Researcher: The target is a DUF3303 domain-containing protein from a Thermoplasmata archaeon: MSTMRVVIILFRLPKGSSNAEHQEFRRKFYGRDTSTWGGKYRYRLHGLLDEIPHMRFLSGAIMVKKEHLQMVEDLLQRFSAEYIWREVKPWDEDLQALSVSPE

The starting binder is a nanobody, numbered sequentially along its chain: QVQLVESGGGSVQPGESLRLSCQASGRLSFAGSVAWYRQAPGKQRELVARITSDGDTKYGDSAWGRFTISRDNTRNTVYLQMTSLNVEDTAVYYCNGLVRYSSSSGYVRNYWGRGTQVTVSS

A model of the two together, with the target as the first chain:
């Protein structure tokens, strides 16, 4: 009996969202790499996905544990994003990828 | 099929008040932010007010100090109380909101209402 439950989430911002809204969403959701001192130091500004195990298939399509679904929904709803989700039967590769905790 | 229904528009004189309502259709519920927009003839659509599911509000420049957005989650309704109306407030007012079917948490969509006309003239 498997105890890990997994969901796929497909999402997009509403039609007509501005470039600024898209950039803010991307930063909050996906995070971004950045640098200081003219590129001498590189580091990551964390987004939501940096804080949870996930698989990202393409822009707007991710797989996460069911236990993290509410966290994703909260951010999507804050940005008025349209989305669907479905619980899916994970394959071994999915289970392995989702078992690694981010640090 | 209409998912968001605006009501409360009409013709009024300058200085009067109107209260607009936006209701999610029967089996839908608001899942996030709800906003009022307006569009006057020949102008771009502009934000009037937004309210989050937590009740936080944001107002567009044209509404500051005169309009109040509120929501009643038990009635699935969002209101825009408009006071001190003037001719420049004449427009079609649109509700935009994120909704879900009450029986399906796995499907959330953003909809626009059809709009309600507000006319302010002496």
């Amino acid at each position: 009996m498997s105890t890990m439950r997994v969901v796929i989430i497909l999402f997009r911002l509403p039609k007509g969202s501005s470039n600024a809204e898209h950039q803010e969403f991307r930063r909050k959701f996906y995070g971004r790499d950045t640098s200081t001192w003219g590129g001498k130091y590189r580091y990551r500004l964390h987004g939501l996905l940096d804080e949870i195990p996930h698989m990202r298939f393409l822009s707007g399509a991710i797989m996460v544990k069911k236990e993290h679904l509410q966290m994703v929904e909260d951010l999507l709803q804050r940005f008025s994003a349209e989305y669907i989700w479905r619980e899916v039967k994970p394959w071994d590769e999915d289970l392995q990828a989702l078992s690694v905790s981010p640090e | 099929q209409v998912q968001l229904v605006e009501s409360g528009g009409g013709s009024v004189q300058p200085g009067e008040s109107l209260r607009l309502s936006c209701q999610a259709s029967g089996r839908l519920s608001f899942a996030g932010s709800v906003a009022w927009y307006r569009q006057a003839p020949g102008k771009q659509r502009e934000l009037v007010a937004r309210i989050t599911s937590d009740g936080d509000t944001k107002y567009g420049d044209s509404a500051w100090g005169r309009f109040t957005i509120s929501r009643d989650n038990t009635r699935n309704t969002v209101y825009l109380q408009m006071t001190s109306l003037n001719v420049e407030d004449t427009a079609v007012y649109y509700c935009n909101g994120l909704v879900r079917y009450s029986s399906s948490s796995g499907y959330v969509r953003n909809y626009w209402g059809r709009g309600t006309q507000v006319t302010v003239s002496s």

Modeller: Every structure and binding outcome here comes from computation rather than experiment.

Researcher: The first design puts arginine in place of Ala31 in the binder's CDR1, which only grazes the target's Gln77. How does it compare with the parent sequence?

Modeller: It is predicted to bind worse, with no reliable pose. A long, charged side chain may fit poorly here, though so faint a contact explains little.

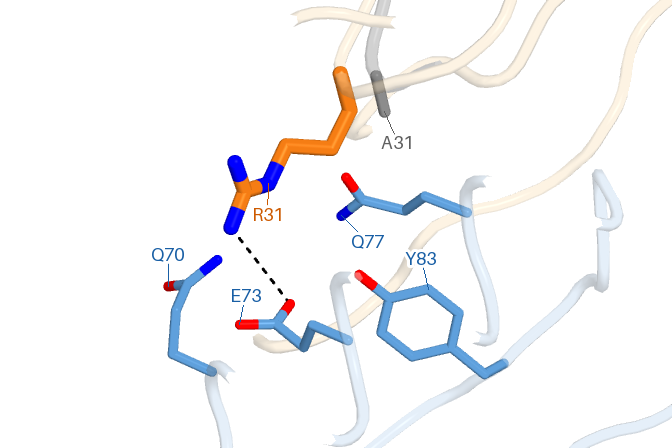
Arginine in place of Ala31 near target Glu73, Gln77 and Tyr83, with the old side chain gray, the new one orange and target residues blue. Here and below, any dashes link polar atoms that lie close in one sampled model; only those that persist from model to model count as bonds in the text.

Researcher: Gly106 in CDR3 hydrogen-bonds through its backbone to target Trp85 and Arg86. Is methionine in its place likely to reinforce the interaction?

Modeller: No, it likely undermines it, and no convincing complex emerges. Glycine may allow a close approach or a backbone shape that methionine cannot.

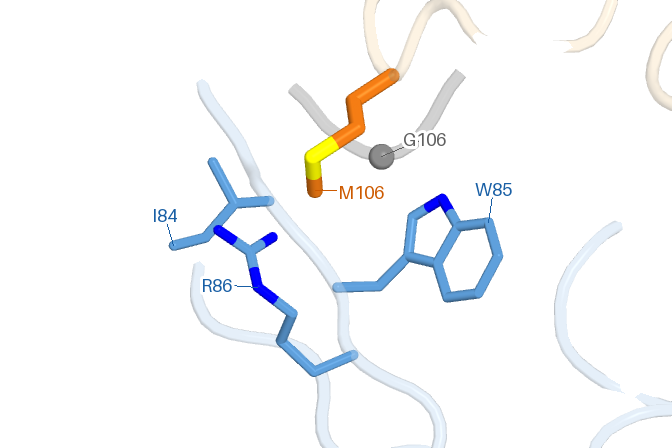
Methionine in place of Gly106, with target Ile84, Trp85 and Arg86.

Researcher: The backbone of Ser105 hydrogen-bonds to target Trp85. Is phenylalanine in its place better, worse or a tie?

Modeller: Worse, by prediction, and the binding pose is uncertain. A bulky aromatic ring may disturb how this stretch of loop lies against the target.

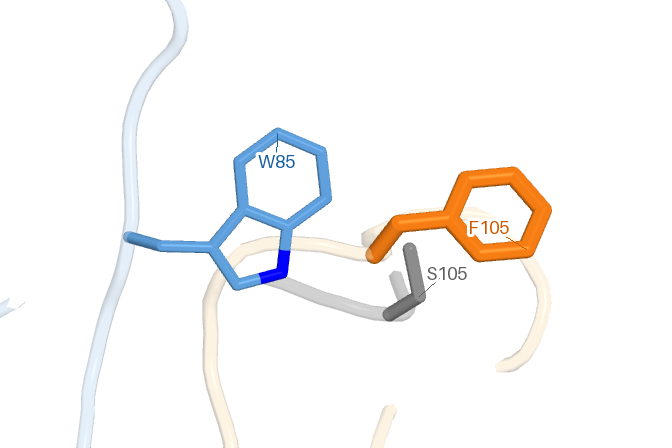
Phenylalanine in place of Ser105, with target Trp85.

Researcher: Take phenylalanine in place of Arg100, methionine in place of Gly106, isoleucine in place of Val108 and tyrosine in place of Arg109. The arginines form salt bridges with target Glu73 and Glu82, respectively, though Arg109 also sits near the like-charged target Arg12. Gly106 and Val108 pair backbones with target Trp85 and Tyr83. Is the combination likely to be harmful?

Modeller: Yes, likely harmful, with no dependable pose. Both salt bridges become impossible, but Met106 is already unfavorable alone, so the other mutations cannot be judged.

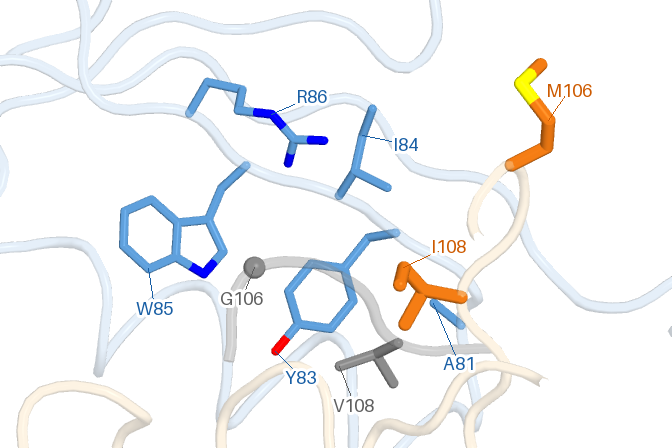
Isoleucine in place of Val108 and methionine in place of Gly106, with target Tyr83, Ile84, Trp85 and Arg86.

Researcher: Consider alanine in place of Ser33, glycine in place of Ser105, leucine in place of Gly106 and serine in place of Val108. Ser33 brushes target Gln77 and Ser80, while the others hold the target strand around Tyr83 and Trp85. True or false: this favors binding.

Modeller: False; it is predicted to disfavor binding, and the binder finds no settled position. Crowding at 106 or reduced packing at 108 could contribute, but neither is isolated.

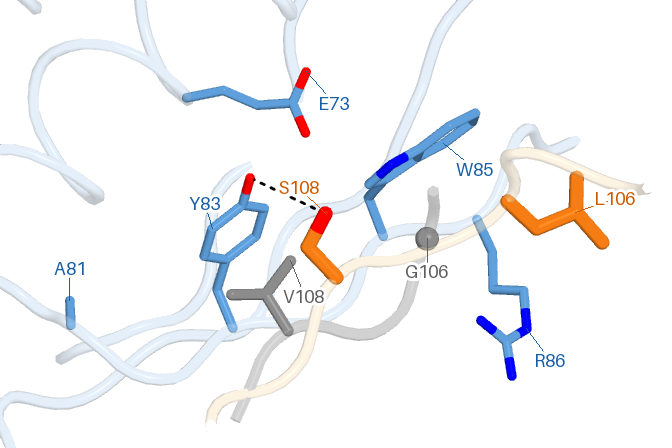
Serine in place of Val108 and leucine in place of Gly106, with target Tyr83, Trp85 and Arg86.

Researcher: What would you anticipate from valine alone in place of Gly106, which bonds to target Trp85 and Arg86?

Modeller: A decline in predicted binding, without a trustworthy pose. Valine is shorter than methionine, but its branching probably restricts the backbone.

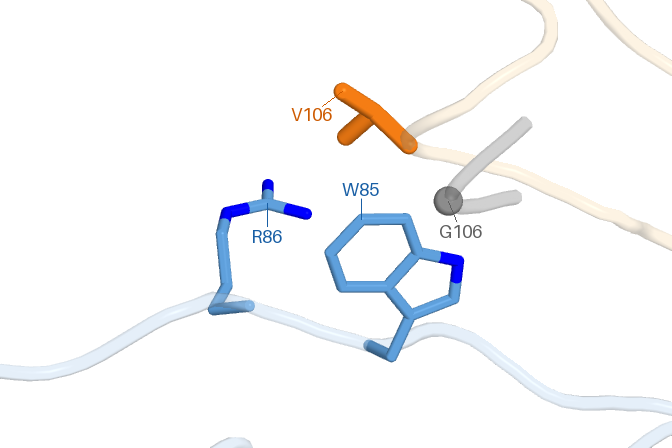
Valine in place of Gly106, with target Trp85 and Arg86.

Researcher: And how does alanine in place of Gly106, at those same backbone contacts, compare with the parent sequence?

Modeller: It is predicted to bind worse, again with no clear pose. Even a methyl group is costly, which suggests this position needs glycine's tiny size or conformational freedom.

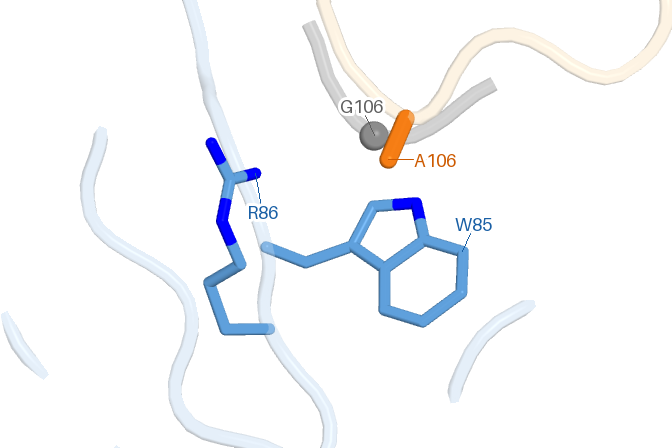
Alanine in place of Gly106, with target Trp85 and Arg86.

Researcher: Now take asparagine in place of Leu98, tryptophan in place of Ser102, isoleucine in place of Tyr107 and serine in place of Asn110. Leu98 rests against target Gln77 and Ser80, Tyr107 against Ile84, and Asn110 against Pro14 and Glu82, while Ser102 has no lasting contact. Is the interaction likely to be reinforced?

Modeller: No, likely undermined, and the complex is poorly defined. Shorter side chains at 98 and 110 may sacrifice packing, but no single mutation can be blamed. The starting binder remains the parent sequence.

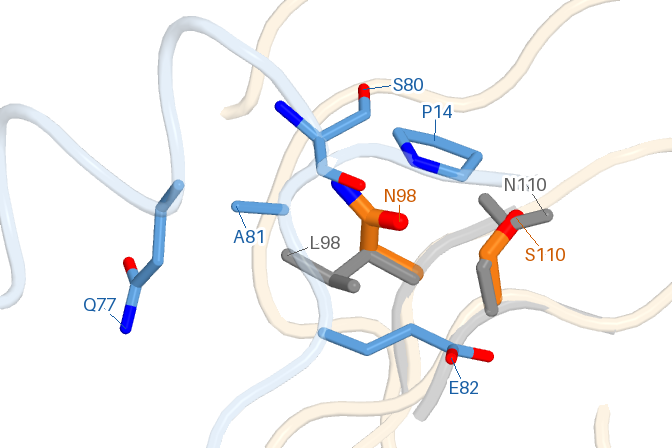
Asparagine in place of Leu98 and serine in place of Asn110, laid onto the parent's pose, with target Pro14, Gln77, Ser80 and Glu82.

Researcher: Val108 lies against target Tyr83 and pairs with its backbone. Is tryptophan in its place better, worse or a tie?

Modeller: Far better, by prediction, so this becomes the parent sequence. Trp108 keeps both contacts and adds a hydrogen bond to Tyr83. The binder shifts, and its Ser33 gains hydrogen bonds to target Gln77. Its Arg100 loses the salt bridge to Glu73, Gly106 its bond to Arg86, and Arg109 its packing against Glu82. The broad indole ring, which can also donate a hydrogen bond, probably anchors the new arrangement well enough to outweigh those losses.

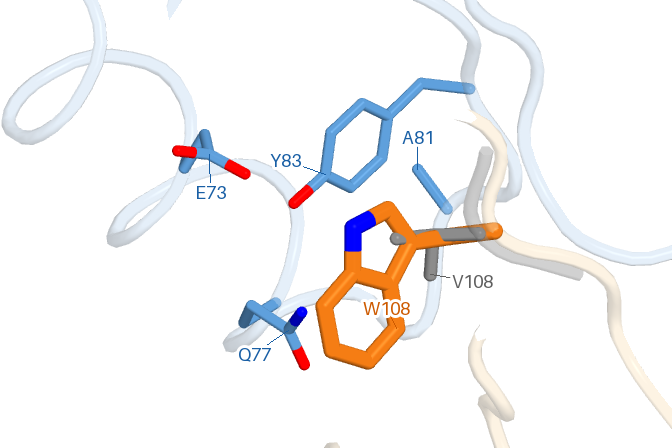
Tryptophan in place of Val108, with target Glu73, Gln77, Ala81 and Tyr83.

Researcher: Tyr107 leans on target Ile84. Is isoleucine in its place likely to be harmful?

Modeller: No, likely beneficial, and it is carried forward. Ile107 touches the same residue, so the contacts alone don't explain the gain. Isoleucine favors an extended backbone and may nest more neatly against Ile84. Its earlier appearance among other mutations, on a different parent, gives no sign of this benefit.

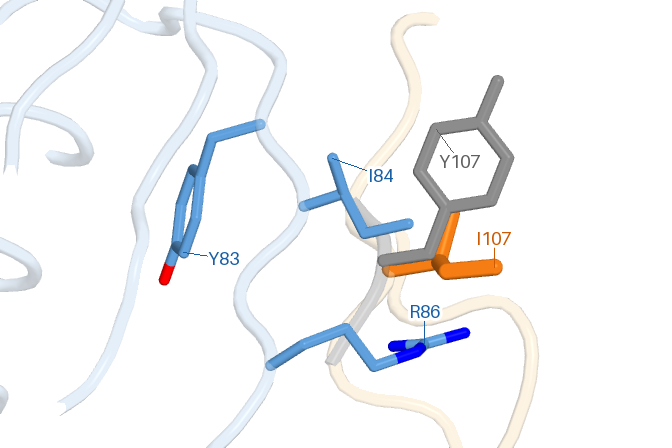
Isoleucine in place of Tyr107, with target Tyr83, Ile84 and Arg86.

Researcher: Ser33 now hydrogen-bonds to both the side chain and backbone of target Gln77. True or false: asparagine in its place favors binding.

Modeller: False; it is predicted to disfavor binding strongly. Asn33 bonds to the backbone of target Arg78 instead, and the pose moves. Trp108 gains contact with target Trp85, but the binder's Arg50 loses its hold on Glu21, Arg78 and Phe79. Serine's short reach seems to suit the spacing here.

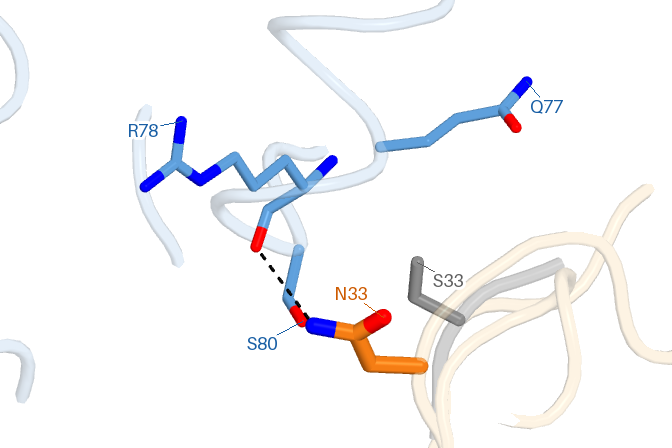
Asparagine in place of Ser33, with target Gln77, Arg78 and Ser80.

Researcher: Consider glutamine in place of Arg50, tryptophan in place of Ser105, phenylalanine in place of Gly106 and glutamine in place of Trp108. Arg50, in CDR2, forms a salt bridge with target Glu21 and touches Arg78, Phe79 and Ser80. The others contact target Arg86, Trp85 and Tyr83, respectively. What would you anticipate?

Modeller: A steep decline in predicted binding, with no credible pose. The salt bridge, the glycine and the indole at 108 all disappear together, so their shares are unknown.

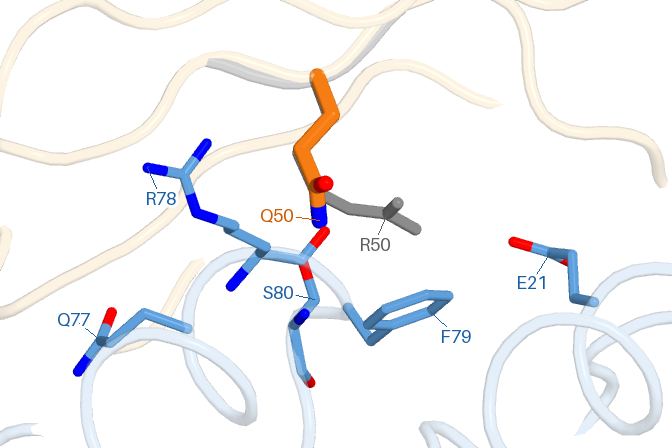
Glutamine in place of Arg50, laid onto the parent's pose, with target Glu21, Arg78, Phe79 and Ser80.

Researcher: Asn110 touches target Pro14, hydrogen-bonds to the backbone of Ser80, and uses its own backbone to bond to Glu82. How does threonine in its place compare?

Modeller: It is predicted to bind much worse. Thr110 keeps the backbone bond and adds contacts with Glu82, but gives up Pro14 and Ser80. The binder's Leu98 also loses contact with target Ala81 and Glu82. Asparagine's amide probably reaches the Ser80 backbone in a way the shorter, branched threonine cannot.

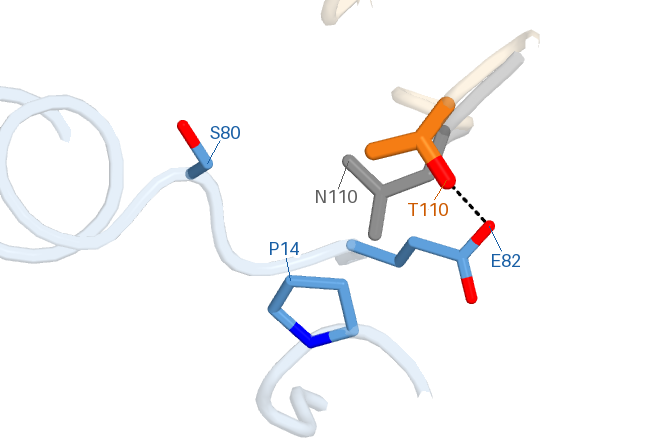
Threonine in place of Asn110, with target Pro14, Ser80 and Glu82.

Researcher: Tyr101 makes no consistent contact with the target. Is leucine in its place likely to reinforce the interaction?

Modeller: No, it likely leaves it about as it is. Leu101 also stays clear of the target, which presumably explains the tolerance. The parent sequence keeps its tyrosine.

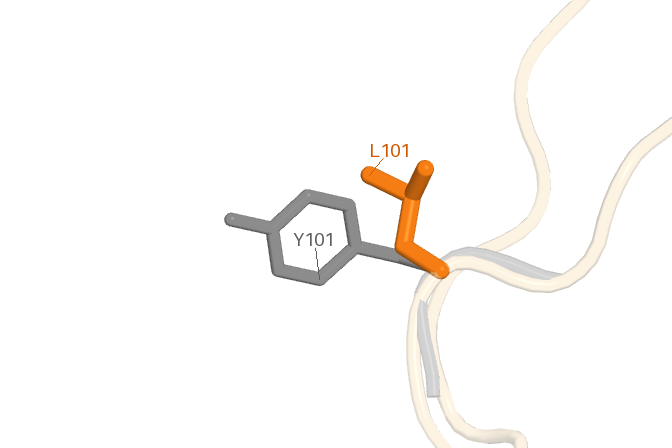
Leucine in place of Tyr101, with no target residue close enough to be drawn.

Researcher: Take phenylalanine in place of Lys58, methionine in place of Ser105, threonine in place of Gly106 and tyrosine in place of Ile107. Lys58 forms a salt bridge with target Glu24, and the others meet target Arg86, Trp85 and Ile84, respectively. Better, worse or a tie?

Modeller: Far worse, by prediction, with the pose unresolved. The design removes a charge pair, replaces the sensitive glycine and reverses the gain at 107, any of which could contribute.

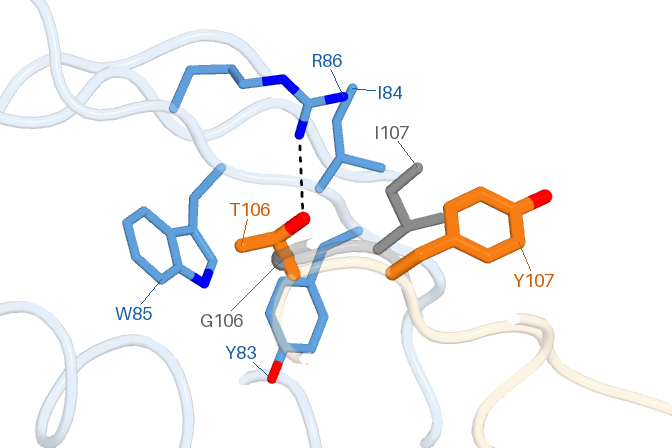
Threonine in place of Gly106 and tyrosine in place of Ile107, with target Ile84, Trp85 and Arg86.

Researcher: What about glutamine in place of Leu98, glycine in place of both Ser105 and Trp108, and alanine in place of Asn110? Leu98 covers target Gln77 and Ser80 through Glu82, Ser105 bonds to Arg86, Trp108 lies against Gln77 and Tyr83, and Asn110 meets Pro14, Ser80 and Glu82. Is that likely to be harmful?

Modeller: Yes, likely very harmful, and no reliable complex emerges. Together these mutations probably remove too much packing and leave CDR3 too flexible.

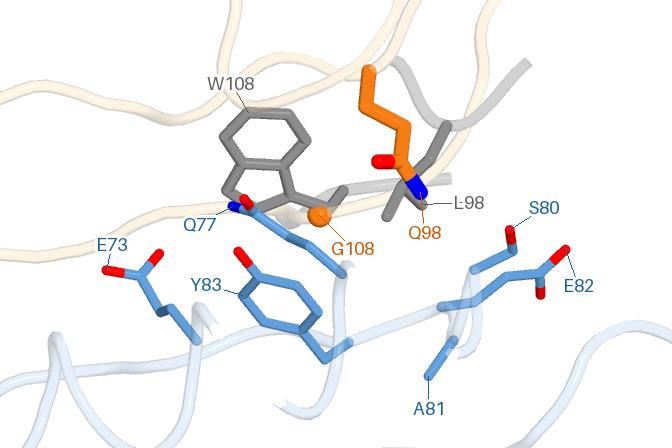
Glutamine in place of Leu98 and glycine in place of Trp108, with target Gln77, Ser80, Glu82 and Tyr83.

Researcher: Consider leucine in place of both Ala31 and Tyr101, valine in place of Thr52 and glutamate in place of Ser105. Ala31 and Tyr101 have no lasting contacts, Thr52 touches target Arg78, and Ser105 bonds through its backbone to target Arg86. True or false: this favors binding.

Modeller: True, by prediction, and all four enter the parent sequence. Val52 lies against both Gln77 and Arg78, Glu105 keeps the backbone bond, and neither leucine engages the target. The binder's Arg50 loses its packing against Ser80. Nonpolar contact at 52 or a negative charge near Arg86 might help, although Glu105 shows no salt bridge. Only Leu101 appears alone elsewhere, where it is neutral, so the credit stays with the group.

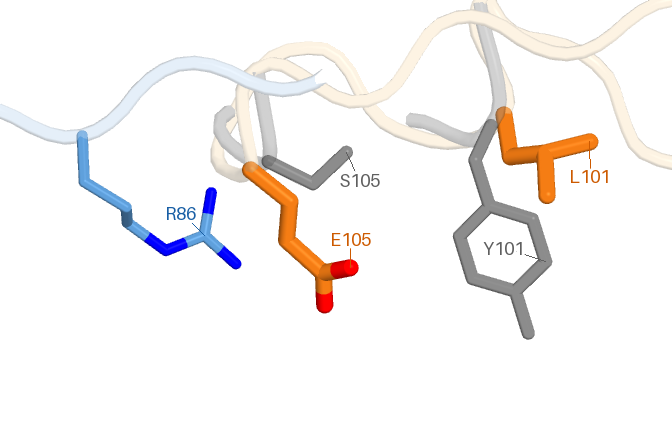
Glutamate in place of Ser105 and leucine in place of Tyr101, with target Arg86.

Researcher: What would you anticipate from lysine in place of Ser33, which hydrogen-bonds to target Gln77?

Modeller: A large decline in predicted binding. Lys33 contacts target Arg78 and Ser80 instead, and Asn110 gains packing against Glu82. However, the binder's Tyr37 and Arg50 both lose target Glu21, and Arg50 also loses its bond to the Arg78 backbone. Like asparagine, the longer side chain seems to take over that backbone contact at the expense of the surrounding network.

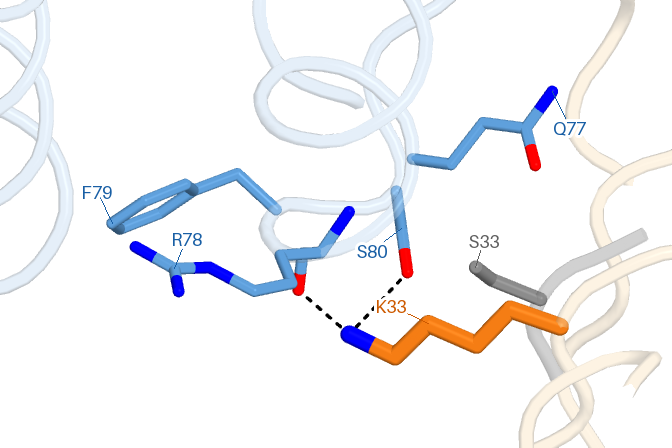
Lysine in place of Ser33, with target Gln77, Arg78, Phe79 and Ser80.

Researcher: Which design stands best overall?

Modeller: The one carrying Leu31, Val52, Leu101, Glu105, Ile107 and Trp108. It is predicted to bind far better than the starting binder, with moderate confidence in its interface. Its sequence is: QVQLVESGGGSVQPGESLRLSCQASGRLSFLGSVAWYRQAPGKQRELVARIVSDGDTKYGDSAWGRFTISRDNTRNTVYLQMTSLNVEDTAVYYCNGLVRLSSSEGIWRNYWGRGTQVTVSS

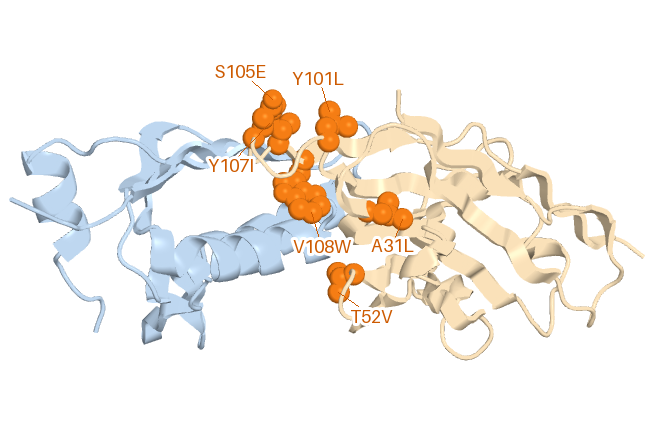
The final complex, with the target pale blue, the binder pale orange and side chains that differ from the start as orange spheres.

Researcher: What does this target want from a binder?

Modeller: The predictions favor a CDR3 that pairs backbones with the target strand from Glu82 to Arg86. That calls for glycine at binder position 106, isoleucine at 107 against Ile84, and tryptophan at 108, which rests on Gln77 and Tyr83 and hydrogen-bonds to Glu73 and Tyr83. Asparagine suits 110, linking Pro14, Ser80 and Glu82, with nonpolar Leu98 packed nearby.

Against the target's helices, they favor a small serine at 33 bonding to Gln77. The best design also pairs its Arg50 and Tyr37 with target Glu21, Lys58 with Glu24, and Asp56 and Val52 with Arg78, though none of these is varied alone.

The predictions argue against replacing Gly106, lengthening the side chain at 33 or putting threonine at 110. On the starting binder, they also disfavor arginine at 31 and phenylalanine at 105.